Researcher: The target is a putative restriction endonuclease domain-containing protein from Anoxybacillus thermarum.

Target sequence: MAPPPTPKHQQVVMLLSAEFVAHLRGKTCRVFVSPIDVCFSNDEWVQLDIVIVCDSNKISDDRIIGPPDIIVEVLSPSTAKKDRLIKYRRYEQAGVHEYWIVDPVHEYVEVHVLTDGVYQLLWYVF

Starting nanobody: DVQLQESGGGLVQAGGSLRLSCAASGSVDDFIMMGWWRQAPGKEREFVARIMIDGETTLADSVKGRFTISIDSAENTLALQMNRLKPEDTAVYYCFAYDDGEYWGQGTQVTVSS

The predicted pose of the binder on its target:
């Protein structure tokens, strides 16, 4: 069982989600926050901090089916390098267009944008 | 903090070979990935090759079959073996490492003459 998110982690998720919701107002894309199940394959379920889905056919009554258009993950102190490698590869192979990694401790936002099957890193500092 | 130093660039005739090396101040076995990007004059920097911490490699289509990326743990270096070089391969080649941040070398010039 994964430990519950810290208040700081929750606050970052909430603030980022509010910005996405405001930006996407009146558009077809929908913003979802954890807890929500995202199914990449028949037997592969993950819970993600923030997902953006622009294809309404992927939104079922109880879960997101297929890769989201954008995944945003907010790092916690317990995030292991091995877990980051697995997720990076999974999202790249699944065709997730953007993968955002937010590090509130070191004040970084990494935006990985899928180009010709590989992510290209765009680097930001808050 | 992490410092990357490229070597092995130079002038070579088309069809020839070069081997680039990248020395790191930290252990090459500890990065999530390392790789090579290149930039020709007047163009955007483009992906060449990467190797992940678990050994999986990816090469750009333009270099598949000609370039090989590897890590030498004993020498603590990342290498790029470049064979059958073409004038189009002329560029500054940058060593790249990714972990808790993005790290770049200063670049090494590769010039392929016809």
């Amino acid at each position: 069982m994964a430990p519950p998110p810290t208040p700081k982690h929750q606050q970052v998720v909430m603030l980022l989600s509010a910005e996405f919701v405001a930006h996407l107002r009146g558009k077809t894309c929908r913003v979802f926050v954890s807890p929500i199940d995202v199914c990449f394959s028949n037997d592969e379920w993950v819970q993600l901090d923030i997902v953006i889905v622009c294809d309404s056919n992927k939104i079922s009554d109880d879960r997101i089916i297929g890769p989201p258009d954008i995944i945003v993950e907010v790092l916690s102190p317990s995030t292991a390098k091995k877990d980051r490698l697995i997720k990076y590869r999974r999202y790249e192979q699944a065709g997730v267009h953007e993968y955002w990694i937010v590090d509130p401790v070191h004040e970084y936002v990494e935006v990985h944008v899928l180009t010709d099957g590989v992510y290209q890193l765009l680097w930001y500092v808050f | 903090d992490v410092q990357l130093q490229e070597s092995g660039g130079g002038l070579v005739q088309a069809g020839g070979s070069l081997r680039l090396s990248c020395a790191a101040s930290g252990s090459v076995d500890d990065f999530i990935m390392m790789g090579w990007w290149r930039q020709a004059p007047g163009k955007e920097r483009e992906f060449v090759a990467r190797i992940m911490i678990d050994g999986e490699t990816t090469l750009a289509d333009s270099v598949k079959g000609r370039f090989t990326i590897s890590i030498d743990s004993a020498e603590n270096t990342l290498a790029l073996q470049m064979n059958r070089l073409k004038p189009e391969d002329t560029a500054v080649y940058y060593c790249f490492a990714y972990d808790d941040g993005e790290y770049w070398g200063q670049g090494t010039q590769v010039t392929v003459s016809s």

Modeller: None of these binders has been made or tested, so every structure and binding effect is a prediction.

Researcher: Can you tell me whether the binder swaps D30E+M52E+D54W+Y98E damage the interface?

Modeller: Yes, binding likely suffers, so the starting design remains our reference. There, binder Y98 in CDR3 hydrogen-bonds to target R84 and E110, while in CDR2, M52 rests on target L85 and Y88 and D54 forms a salt bridge with target R89. The variant cannot be placed reliably. Glutamate at 98 may repel target E110, but no swap is isolated.

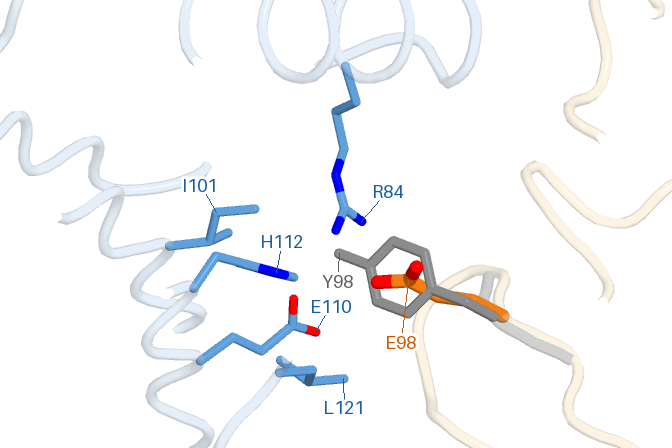
Y98E overlaid on the reference pose near target R84, E110 and H112, with the old side chain gray, the new one orange and target residues blue. Each close-up shows one of several predicted models, with close polar atoms joined by dashes; only those that persist from model to model count as bonds in the text.

Researcher: Does I53W bind less or more avidly than the reference?

Modeller: Less avidly, by prediction. Binder I53 lies against L85 on a target helix, and with tryptophan no convincing pose emerges. Both side chains are hydrophobic, so the large, rigid ring may be the problem.

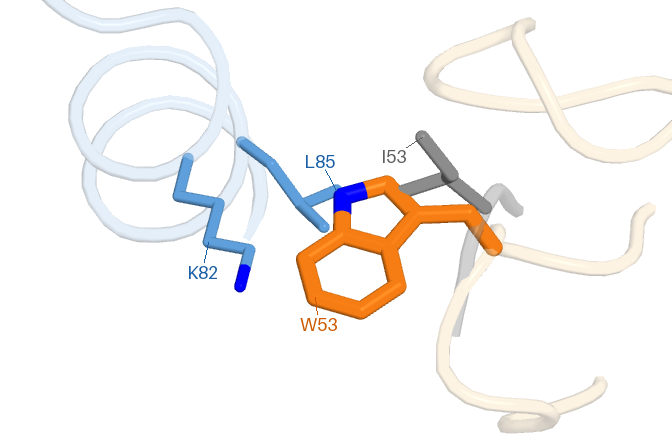
I53W beside target K82 and L85.

Researcher: Does D54S+Y98K+G101I leave affinity intact?

Modeller: No, predicted affinity drops. Serine lacks the charge that pairs binder D54 with target R89, and lysine lacks the ring that Y98 lays against target H112 and L121. Isoleucine adds bulk where glycine only grazes target W123. Any of these could matter, as the new contacts are uncertain.

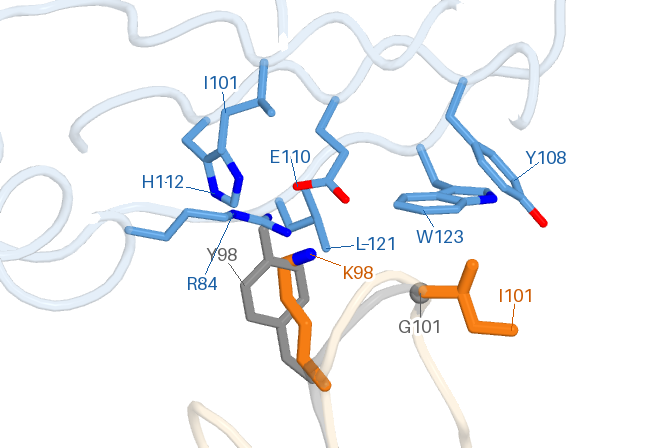
Y98K and G101I overlaid on the reference pose near target E110, H112, L121 and W123.

Researcher: Is I53F+F96L+D99Y expected to increase affinity?

Modeller: No, a decrease is expected, and the binding geometry is unresolved. Binder D99 forms a salt bridge with target K81, which neutral tyrosine cannot replace. Position 53 again receives a ring, while F96 has no consistent target contact to lose.

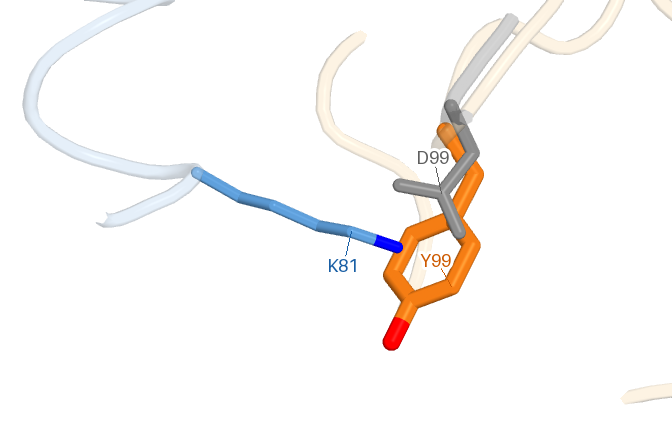
D99Y beside target K81.

Researcher: Does binding survive E56W+T58W intact?

Modeller: No, it is predicted to weaken. Binder E56 pairs with target R89, whereas T58 makes no lasting contact. Two tryptophans might crowd CDR2, but without a dependable pose the contacts cannot settle that.

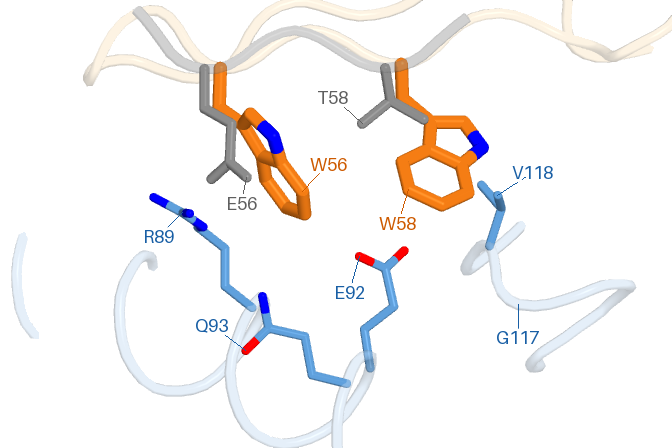
E56W and T58W near target R89, E92, Q93 and V118.

Researcher: Would R50K+D54Y+T58I damage the interface?

Modeller: Yes, binding likely suffers. Binder R50 and D54 form complementary salt bridges with target E92 and R89, respectively. Lysine keeps the first charge with less reach, and tyrosine removes the second. That could loosen CDR2, though the variant's placement is unclear.

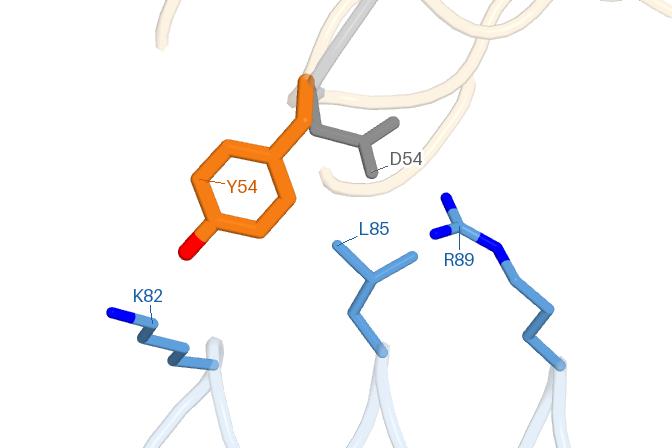
D54Y overlaid on the reference pose near target K82, L85 and R89.

Researcher: Does D54Y+E56D+T58P+D99E bind less or more avidly than the reference?

Modeller: Less avidly in the prediction, with no settled pose. Of the two binder acids facing target R89, one is removed and the other shortened. Proline restricts the backbone, and the acid facing target K81 grows longer, so there are several possible causes.

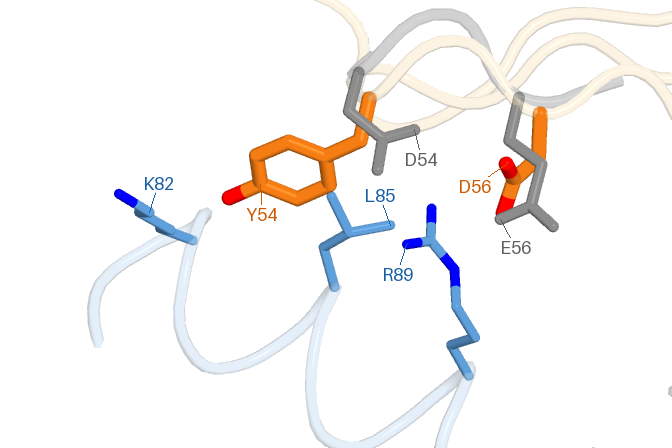
D54Y and E56D overlaid on the reference pose near target L85 and R89.

Researcher: Does I32K+R50N+D54E+E56R preserve affinity?

Modeller: No, computed affinity falls. Binder I32, in CDR1, nestles against target R84 and L85, and E56 faces target R89. Positive charges at those positions could repel the arginines, while asparagine at 50 cannot form a salt bridge with target E92. No trustworthy pose is available to check this.

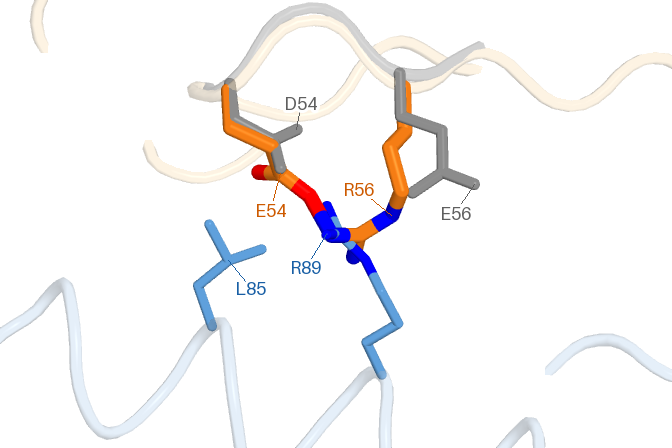
E56R and D54E overlaid on the reference pose near target L85 and R89.

Researcher: Should D30Y+I32N+R50E+Y98I increase affinity?

Modeller: No, a decrease is expected. The new arrangement is uncertain, but in the reference geometry binder E50 would face a like charge in target E92. Position 32 also loses hydrophobic surface, and isoleucine at 98 has no hydroxyl for hydrogen bonding.

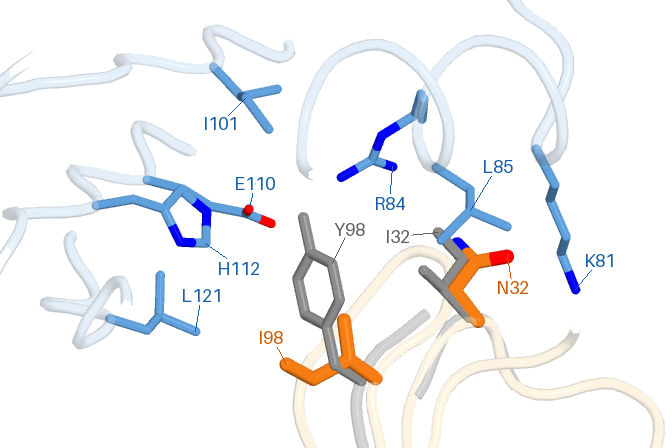
Y98I and I32N overlaid on the reference pose near target R84, L85, E110 and H112.

Researcher: Does binding withstand D30G+D54R+E56G+Y98H?

Modeller: No, it likely weakens, and the binder finds no clear position. Its D30 bonds to target K81 through the backbone, which glycine could in principle still do. However, both acidic partners of target R89 disappear, one becoming a potentially repulsive arginine, and histidine at 98 has less reach than tyrosine.

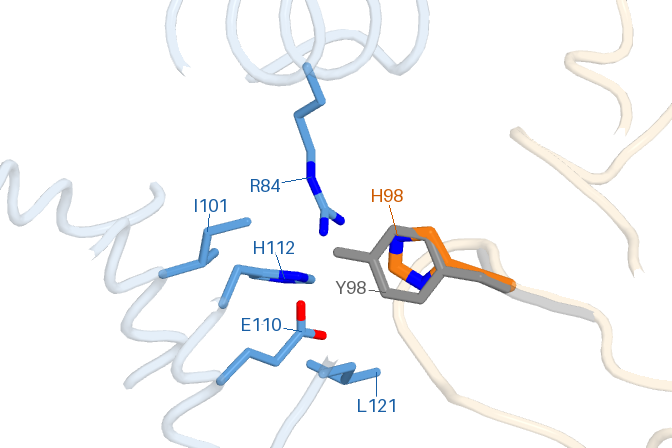
Y98H overlaid on the reference pose near target R84, E110 and H112.

Researcher: Can you tell me whether D100Y+E102P damages the interface?

Modeller: No, it likely benefits binding, and this becomes the reference. Binder D100 only brushes target R84 and Y108, whereas tyrosine packs against R84. Proline at 102 keeps the contact with target L121 and trades W123 for Y124, and the backbone of binder G101 gains a hydrogen bond to target E110. Together the swaps may seat CDR3 more closely.

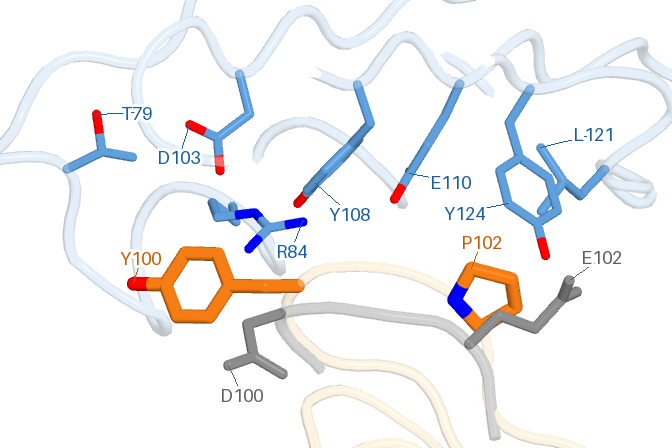
D100Y and E102P near target R84, Y108, E110, L121 and Y124.

Researcher: With I53M added, is binding less or more avid?

Modeller: More avid, by prediction, so M53 joins the reference. Its contact shifts from target L85 to K81. Flexible, unbranched methionine may reach the hydrocarbon part of that lysine in a way that isoleucine and the rigid rings of earlier trials cannot.

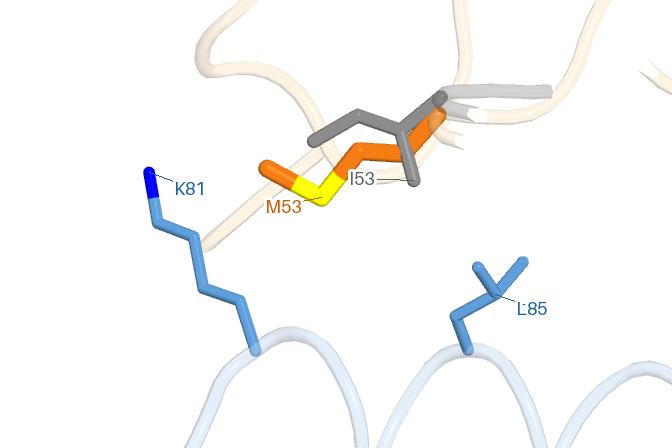
I53M beside target K81 and L85.

Researcher: Does I32L+D54G+E56W leave affinity intact?

Modeller: No, predicted affinity drops sharply. In the reference, binder I32 touches target K81, R84 and L85, while D54 and E56 both form salt bridges with target R89. Losing both acids is a plausible cause, but the variant has no reliable pose, and the three swaps are not separated.

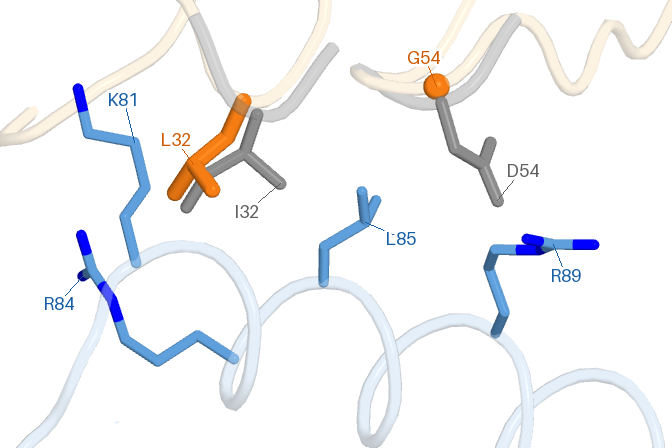
I32L and D54G near target K81, R84, L85 and R89.

Researcher: Is M33L+E56Y+Y100K expected to increase affinity?

Modeller: Yes, an increase is expected, and all three carry forward. Binder L33 keeps methionine's contact with target Y88. Binder Y56 gives up the salt bridge but still lies against target R89, and adds a hydrogen bond to target Q93. Position 100 moves from target K81, where the tyrosine now rests, to target Y108, with packing and a backbone hydrogen bond. The acid at 56 thus seems dispensable, at least with D54 present.

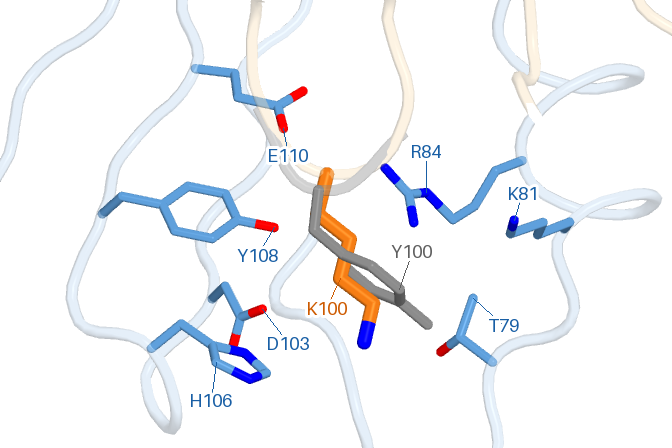
Y100K near target K81, R84, D103 and Y108.

Researcher: Does binding survive R50I+Y98K+G101D+P102W intact?

Modeller: No, modelled binding weakens greatly, leaving no well-defined complex. The swaps remove binder R50's charge opposite target E92 and Y98's ring and hydroxyl. They also put an acid near target E110 and a bulky ring where proline meets target L121 and W123. Each could contribute.

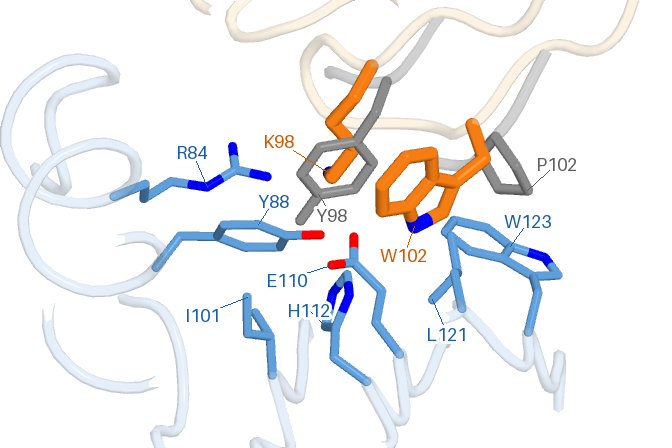
Y98K and P102W overlaid on the reference pose near target E110, H112, L121 and W123.

Researcher: Would I32L+L33Y+M52F+K100W damage the interface?

Modeller: No, it likely benefits binding, giving a new reference. Where lysine contacts target Y108, binder W100 spreads across target L75, R84, I101 and Y108, a largely hydrophobic patch suited to a broad ring. The other three positions keep their partners. Binder D99 gains a salt bridge with target R84, G101 bonds to target E110 again, and Y98 shifts a hydrogen bond from target R84 to H112. Contacts with target Q93 and W123 are lost. Tryptophan shows the clearest local gain, but the credit belongs to the set.

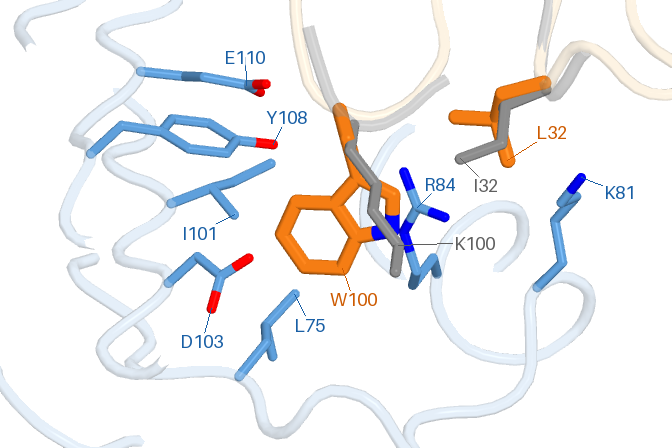
K100W and I32L near target L75, K81, R84, I101 and Y108.

Researcher: Does Y33M+W100D bind less or more avidly than that reference?

Modeller: Less avidly, as computed. Binder M33 only skims target Y88, and D100 replaces tryptophan's broad packing with a backbone hydrogen bond to target Y108. Binder D99 also loses its salt bridge with target R84. Some hydrogen bonds to that arginine return, but apparently do not make up for the losses.

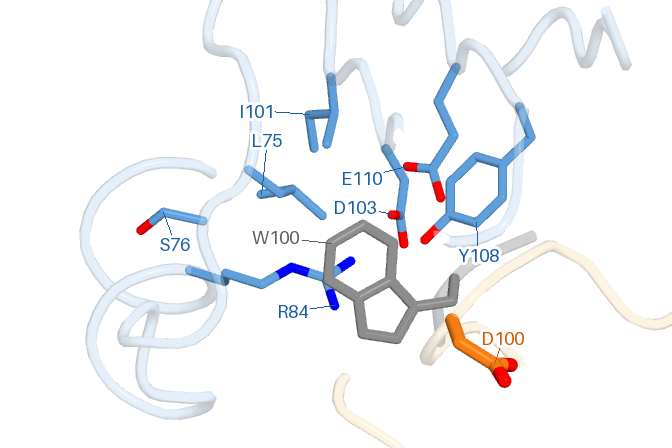
W100D near target L75, R84, I101 and Y108.

Researcher: Does L32F+Y56E+W100D leave affinity intact?

Modeller: No, predicted affinity drops, and the reference stands. Binder F32 trades target K81 for Y88, and E56 restores the salt bridge with target R89. Aspartate at 100 offers only a backbone hydrogen bond, this time to target Y124. Both trials containing W100D fare worse, which suggests that the lost packing matters, though neither isolates it.

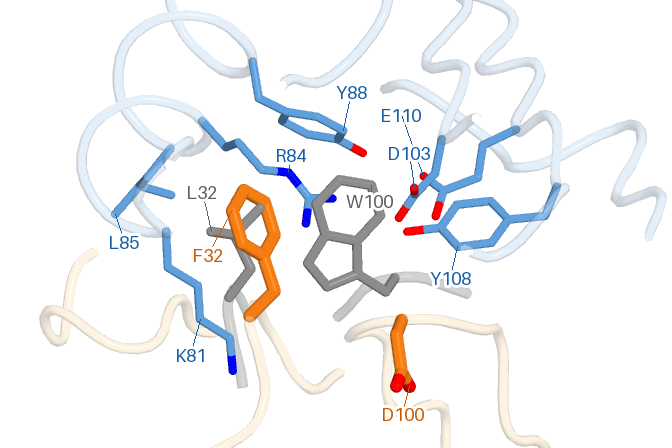
W100D and L32F near target K81, R84, L85, Y88 and Y108.

Researcher: Which design is best overall?

Modeller: The one carrying I32L+M33Y+M52F+I53M+E56Y+D100W+E102P relative to the start. It is predicted to bind far better than the starting nanobody, with moderate confidence in its interface.

Final sequence: DVQLQESGGGLVQAGGSLRLSCAASGSVDDFLYMGWWRQAPGKEREFVARIFMDGYTTLADSVKGRFTISIDSAENTLALQMNRLKPEDTAVYYCFAYDWGPYWGQGTQVTVSS

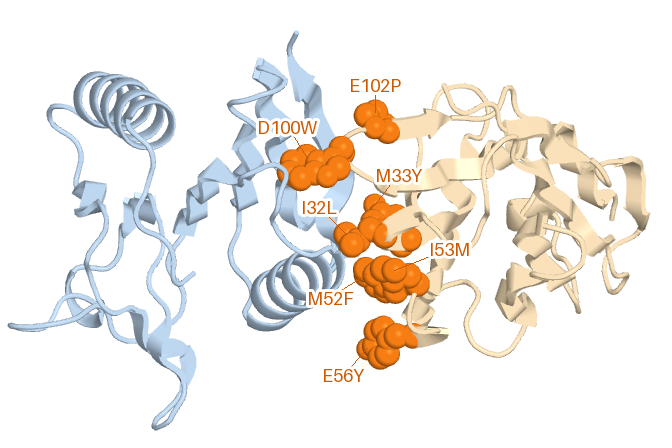
The final complex, with the target pale blue, the binder pale orange and side chains that differ from the start as orange spheres.

Researcher: What does this target want from a binder?

Modeller: The predictions favor hydrophobic packing bordered by matched charges. Against the target's helical face, from K81 to R89, they favor leucine at binder position 32, aromatic rings at 33, 52 and 56, and flexible methionine at 53, the only gain traced to a single swap. Against the target's strands, they favor binder Y98 bonding to target E110 and H112, tryptophan at 100 covering target L75, I101 and Y108, and compact G101 and P102 in the binder loop.

The charge pairs to keep are binder R50 with target E92, binder D54 with target R89, and binder D99 with target K81 and R84. Every variant that alters one of those binder residues or Y98 fares worse, though always alongside other swaps. The predictions also argue against bulky rings at 53, aspartate at 100, and like charges facing the target's arginines or glutamates.